Our starting design is a 66-residue minibinder that lays one of its strands along a strand of the target, a FeoA-like domain-containing ferrous iron transporter protein from Enterococcaceae. Every structure and outcome here is a computational prediction, and none comes from an assay.

The target: MEKLAEVAPNQTFVVKKVAAPTEVQKHLQNLGLLPGSQVVLLKSKGLDGIVLVQNARLALDQSLLAAILVEPAAEKGEILSLDQLTVGDKGKVIKIFGEGAVKRRLMDMGLTKNVLLTVRKLAPLGDPIEINLRGYELSLRKSEAEYILVTLIKEG

The starting binder: DKIKIRKVTVYGKEKDFNNYKMIEGFEVYEIDNDHYLIIAKGINEDDEKLIVVFYIKKKDVELEEP

Predicted complex (target, then binder):
Amino acid sequence: MEKLAEVAPNQTFVVKKVAAPTEVQKHLQNLGLLPGSQVVLLKSKGLDGIVLVQNARLALDQSLLAAILVEPAAEKGEILSLDQLTVGDKGKVIKIFGEGAVKRRLMDMGLTKNVLLTVRKLAPLGDPIEINLRGYELSLRKSEAEYILVTLIKEG
Amino acid sequence: DKIKIRKVTVYGKEKDFNNYKMIEGFEVYEIDNDHYLIIAKGINEDDEKLIVVFYIKKKDVELEEP
């Protein structure tokens, strides 16, 4: 078992244990963070770690990250939100987070489950992101790309 | 929810809430004599919506109620 604080980011892990008081465990469980849950540590932009769990993006402090014990998910590719990919990366859409009009618009643009995409261009600040999707090029805002969960596809 | 508060001030840490454009909806849970669990909703500098969770010593935080 590894501490979530120490795992490689952008890879899928399975929660095995939360080494915290029972009340803390209950609150984390209500947020979707419990044994058996799949989690991804996203790259942090501060002292907190941003963790992607099925229903939420959580900003967890280091004490919580150290208390969450995980093991690698077997045979799964790296899972990221689309805004985390770089030029040349290929991904397969898993799902789109969000509600209502934003999700519907992204789906109407062809960003549906299992669709393959390639990052073509990335502005220096990560916004906009130009992708190739089914032979078409689309330009997305970073805020839109954050809603799109993908499996990173590696050659080989 | 055990306590609803308007503001949380963290002492003794480098980090404060300045990394968030907005943070609101603080829920504070007393875990033991020495610790709080604090849950809030935030929007960070990159416009990401987050649920923010702190497990923090009481001595390191000041709670203010409206």

The binder's I51 and V53 make backbone hydrogen bonds to the target's R57, A59 and D61. Beside them, binder Y29, I31, L37, I39 and Y55 cover a patch around the target's V24 and H27. Binder E48 forms a salt bridge with target R57, and binder K15 forms another with target D48.

We begin with Y29H/L37I/E48Y/Y55G, which is predicted to behave as a severely compromised binder. All four original residues touch the target, and glycine strips away the ring that covers target P21, V24 and L64. The variant cannot be placed reliably, so we have no new contacts to read, and the starting design remains the running best.

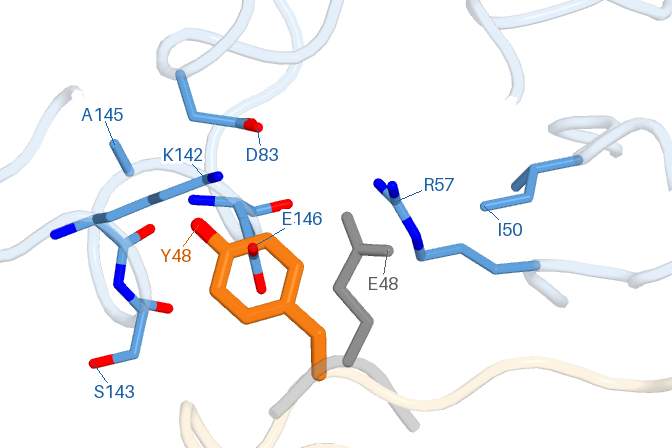
E48Y near target I50, R57 and E146, overlaid on the earlier pose, with the old side chain gray, the new one orange and target residues blue. Dashes in these pictures mark polar contacts in a single prediction; the text counts only contacts that most of the models share.

Introducing E14Y/Y29W/F54L/E62D raises the predicted affinity. The binder's Y14 reaches target D61, where glutamate made no lasting contact, and W29 offers a larger ring to target H27. Binder L54 only grazes the target, and D62 stays clear. The added aromatic surface may help, though no substitution is isolated. This becomes the running best.

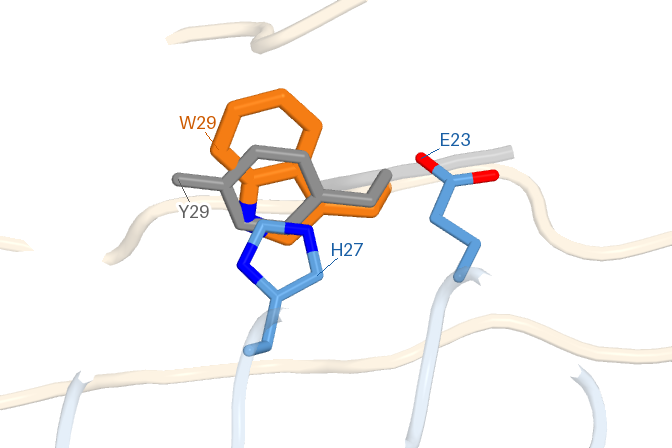
Y29W beside target E23 and H27.

After I31L/E48Y, the computed affinity is lower. The binder's I31 touches target P21, E23 and V24, whereas leucine keeps only E23, suggesting that branching close to the backbone suits this spot. Binder Y48 lies against target R57 and Y147 but gives up the salt bridge. We keep neither.

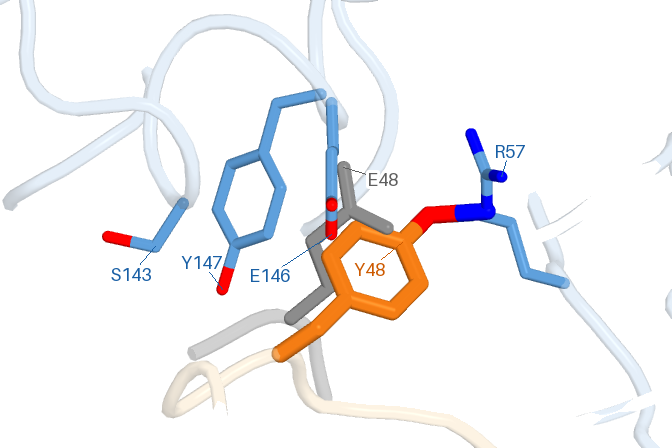
E48Y with target R57, E146 and Y147.

One would expect E48Q/L54Y to bind more tightly than the running best. The binder's Y54 hydrogen-bonds to target D48 and rests against D61, which leucine only brushed. Binder Q48 trades the salt bridge for neutral contact with target R57 and E146, plausibly a good compromise between opposite charges. Binder D16 also settles onto target L47 and D48. Both substitutions carry forward into the new running best.

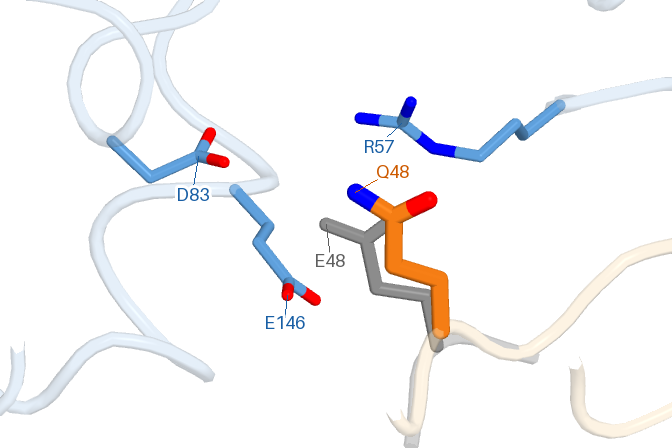
E48Q with target R57, D83 and E146.

Variant E30Y/D46T/Q48R/Y54L comes out as a weaker binder in the prediction. Binder R48 finds no stable partner, perhaps repelled by target R57, and L54 cannot hydrogen-bond to target D48. The binder's D16 loses contacts too, while positions 30 and 46 had little to lose. The running best stands.

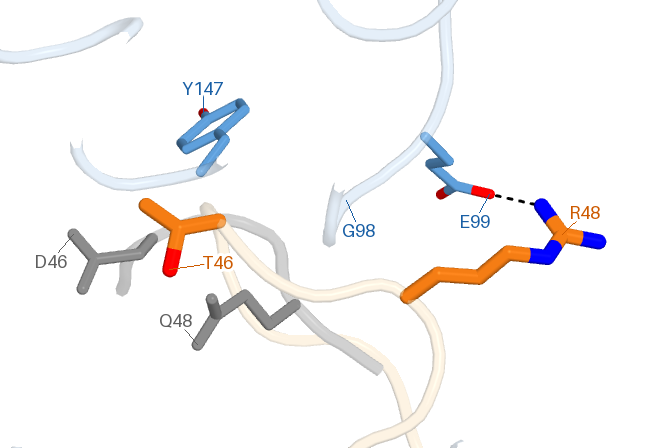
Q48R and D46T, shown with target G98, E99 and Y147.

Introducing L50V/Y54L lowers the modelled affinity. The binder's shorter V50 still meets target R57 and A59 but no longer reaches target I50. Removing the binder's Y54 again costs its hydrogen bond and loosens D16, so these two may support each other on the target loop from G46 to D48.

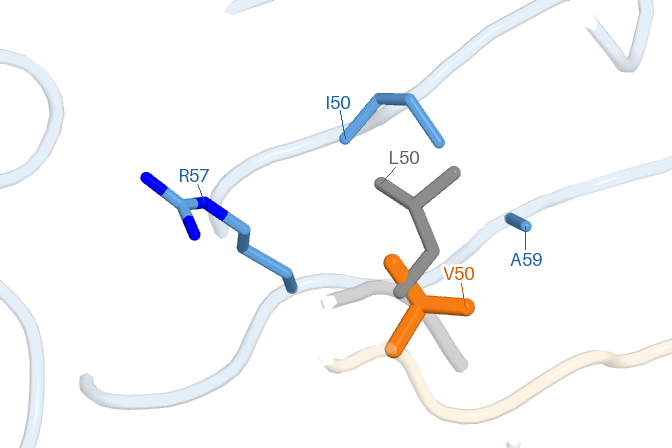
L50V against target I50, R57 and A59.

After D16S/L50V, predicted affinity is again below the running best. The binder's D16 lies along target G46, L47 and D48, hydrogen-bonding to the backbone of the latter two, while serine merely skims L47. Binder V50 again misses target I50, so either loss could be responsible.

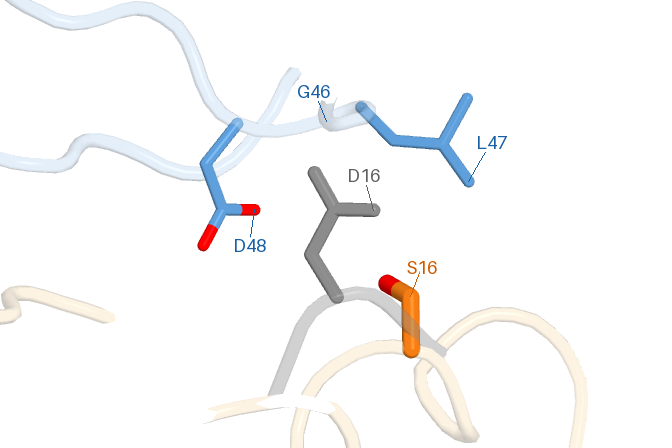
D16S beside target G46, L47 and D48.

We would expect Y20H/I31L/V52I/V53T to bind far more weakly. Binder H20 gains a hydrogen bond to target D48, and I52 gains contact with target A59. But the binder's L31 again loses target P21 and V24, and T53 loses the backbone bond to target D61. Threonine also puts a hydroxyl against target L60 and L64, probably a poor match for those hydrocarbon side chains.

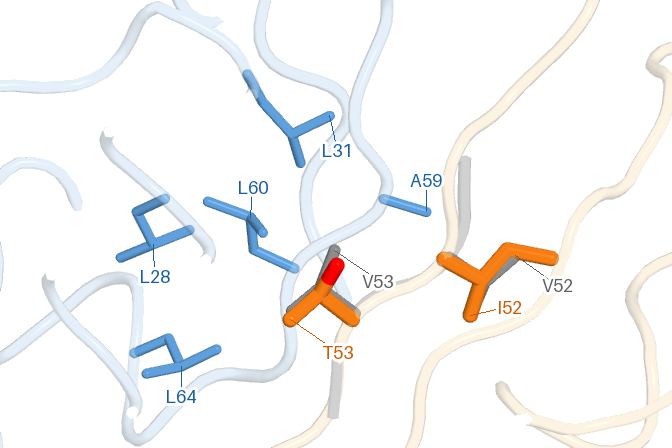
V53T and V52I with target A59, L60 and L64.

Variant D16L/L37Q/K49P/L50R is predicted to be a badly impaired binder. With no trustworthy pose, we can only reason from chemistry. On the binder, L16 cannot make aspartate's hydrogen bonds, Q37 makes a hydrophobic contact polar, P49 may distort the pairing strand, and R50 brings positive charge toward target R57.

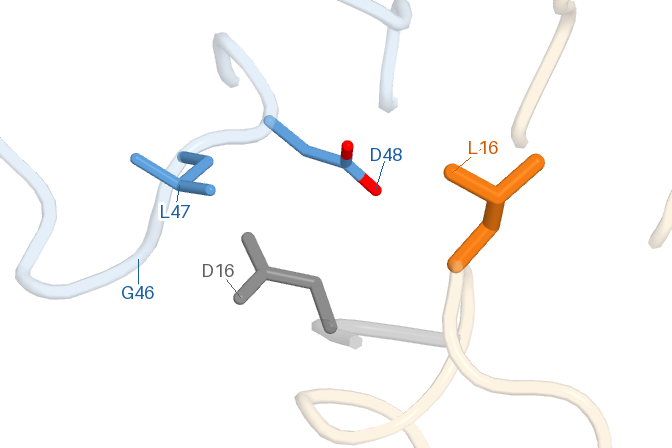
D16L by target G46, L47 and D48, overlaid on the earlier pose.

Introducing D16E/V52E sharply reduces the computed affinity. Binder E16 has the same charge as aspartate yet holds none of its contacts, so length appears to matter. Binder E52 puts a carboxylate against the target's nonpolar A59. The pose shifts, and the binder's I51 loses its backbone bond to target R57.

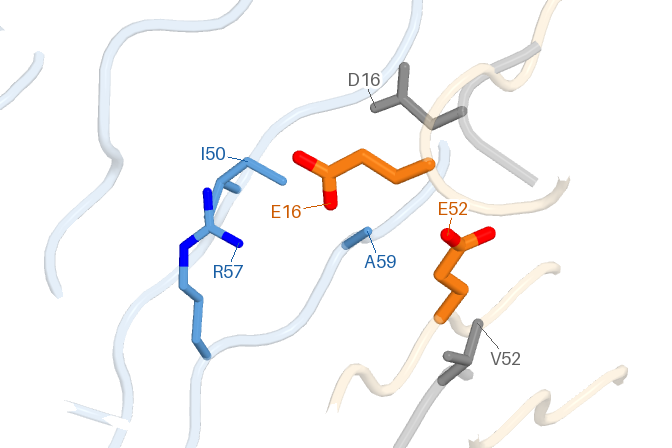
D16E and V52E, shown with target I50, R57 and A59.

After K13P/W29F/N33D/Y54L, the predicted affinity drops. Binder F29 still meets target H27, and positions 13 and 33 had little or no contact. The familiar change is binder L54, which forfeits the hydrogen bond to target D48, while D16 loses both of its bonds to the target backbone.

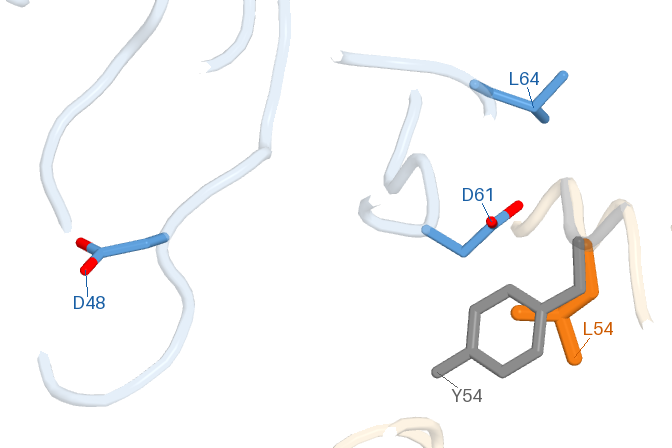
Y54L with target D48, D61 and L64.

One would expect K7R/D16S/N33D/Q48E to bind more weakly than the running best. Binder positions 7 and 33 stay off the target. The binder's S16 again fails to grip the target loop, and restoring E48 does not restore its salt bridge, leaving only glancing contact with target I50 and R57.

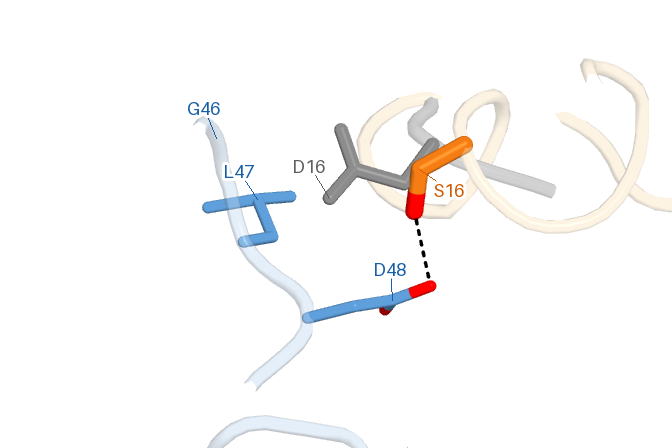
D16S next to target G46, L47 and D48.

Variant Y14R/I31M/I39V/Y54Q is modelled as a much poorer binder. Binder R14 forms a salt bridge with target D48, and Q54 keeps a hydrogen bond to it, so polar bonds to that residue seem insufficient. Meanwhile the binder's M31 loses target P21, V39 falls short of target H27, and D16 loses its hydrogen bonds.

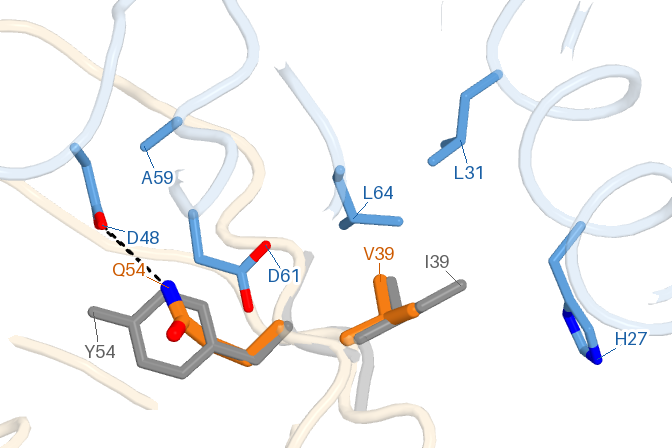
Y54Q and I39V with target H27, D48 and D61.

Introducing E30K/I51M leaves the predicted affinity about where it is. The binder's M51 loses target L31 but keeps L58 and both backbone bonds, and position 30 hardly meets target E23 with either charge. Binder L50 slips off target I50, so that contact alone may not be decisive. The running best is unchanged.

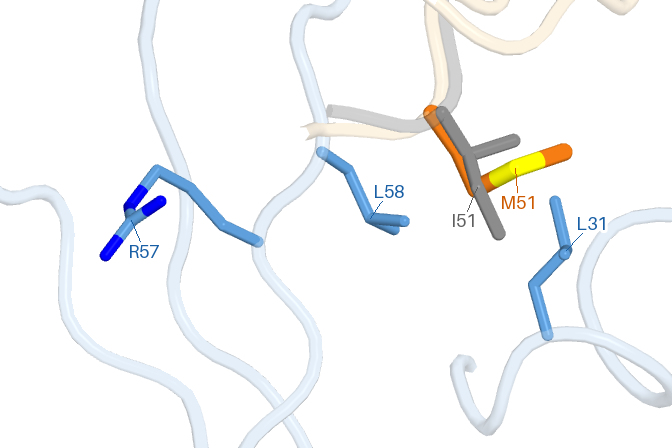
I51M with target L31, R57 and L58.

After D1Q/I39P, the computed affinity is far lower. Binder Q1 removes a negative charge near target E23, which ought to be harmless. Binder P39 loses target H27 and, lacking a backbone NH, may disrupt the binder's own sheet. That makes proline the likelier cause, though it is not tested alone.

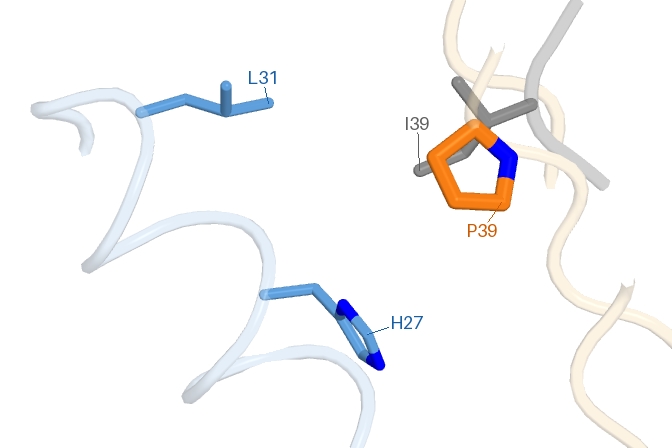
I39P beside target H27 and L31.

We would expect W29R/L50E to bind less tightly. Both make new polar contacts: binder R29 hydrogen-bonds to target H27, and binder E50 forms a salt bridge with target R57. These apparently do not repay the loss of an aromatic ring and a hydrophobic side chain, along with several of binder D16's contacts.

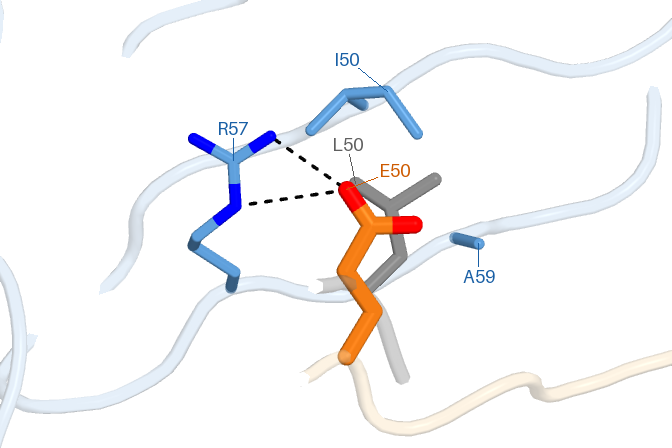
L50E with target I50, R57 and A59.

Variant V52I/Y55N is predicted to be roughly equivalent to the running best. The binder's N55 keeps a backbone bond to target D61 and touches L64, but gives up P21, V24 and the bond to S63. Binder I52 sits more firmly on target A59, which may compensate, though the contacts do not settle it. The running best stays.

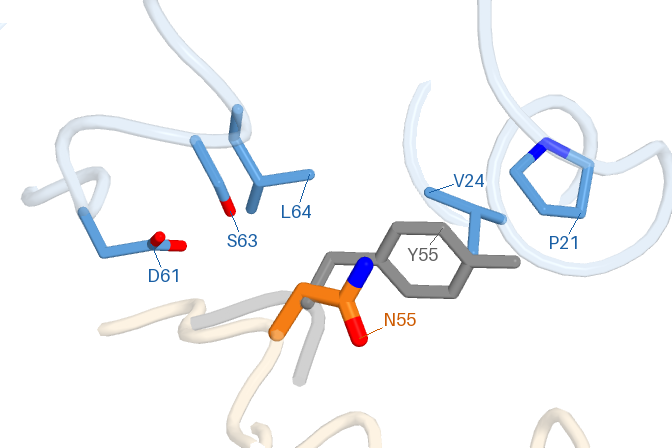
Y55N with target P21, V24, D61, S63 and L64.

The best design overall is therefore the one from round four, carrying E14Y/Y29W/E48Q/F54Y/E62D. It is predicted to bind far better than the start, with a confidently modelled interface.

Its sequence: DKIKIRKVTVYGKYKDFNNYKMIEGFEVWEIDNDHYLIIAKGINEDDQKLIVVYYIKKKDVDLEEP

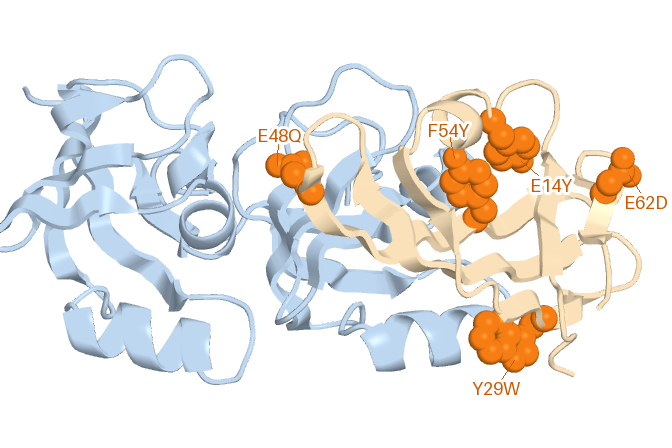
The whole final complex, with the target pale blue, the binder pale orange and side chains that differ from the start as orange spheres.

So what does this target want? Bearing in mind that substitutions always came in groups, the predictions favor an intact binder strand, with positions 51 and 53 pairing with the target's backbone from R57 to D61. They favor hydrophobic side chains along it: leucine at 50, isoleucine or methionine at 51, and valine at 53. Over the target's P21, V24 and H27, they favor binder W29, I31, L37 and I39. Around target D48, they favor binder D16 together with Y54, whose ring supplies both surface and a hydrogen bond. Between target R57 and E146, they favor a neutral glutamine at binder position 48.

Binder position 30 looks tolerant, and 55 accepts asparagine, at least alongside I52. The predictions argue against proline in the binder's contacting strands, against reshaping its I31 or D16, and against trading hydrophobic contacts for charged ones, even when a new salt bridge appears.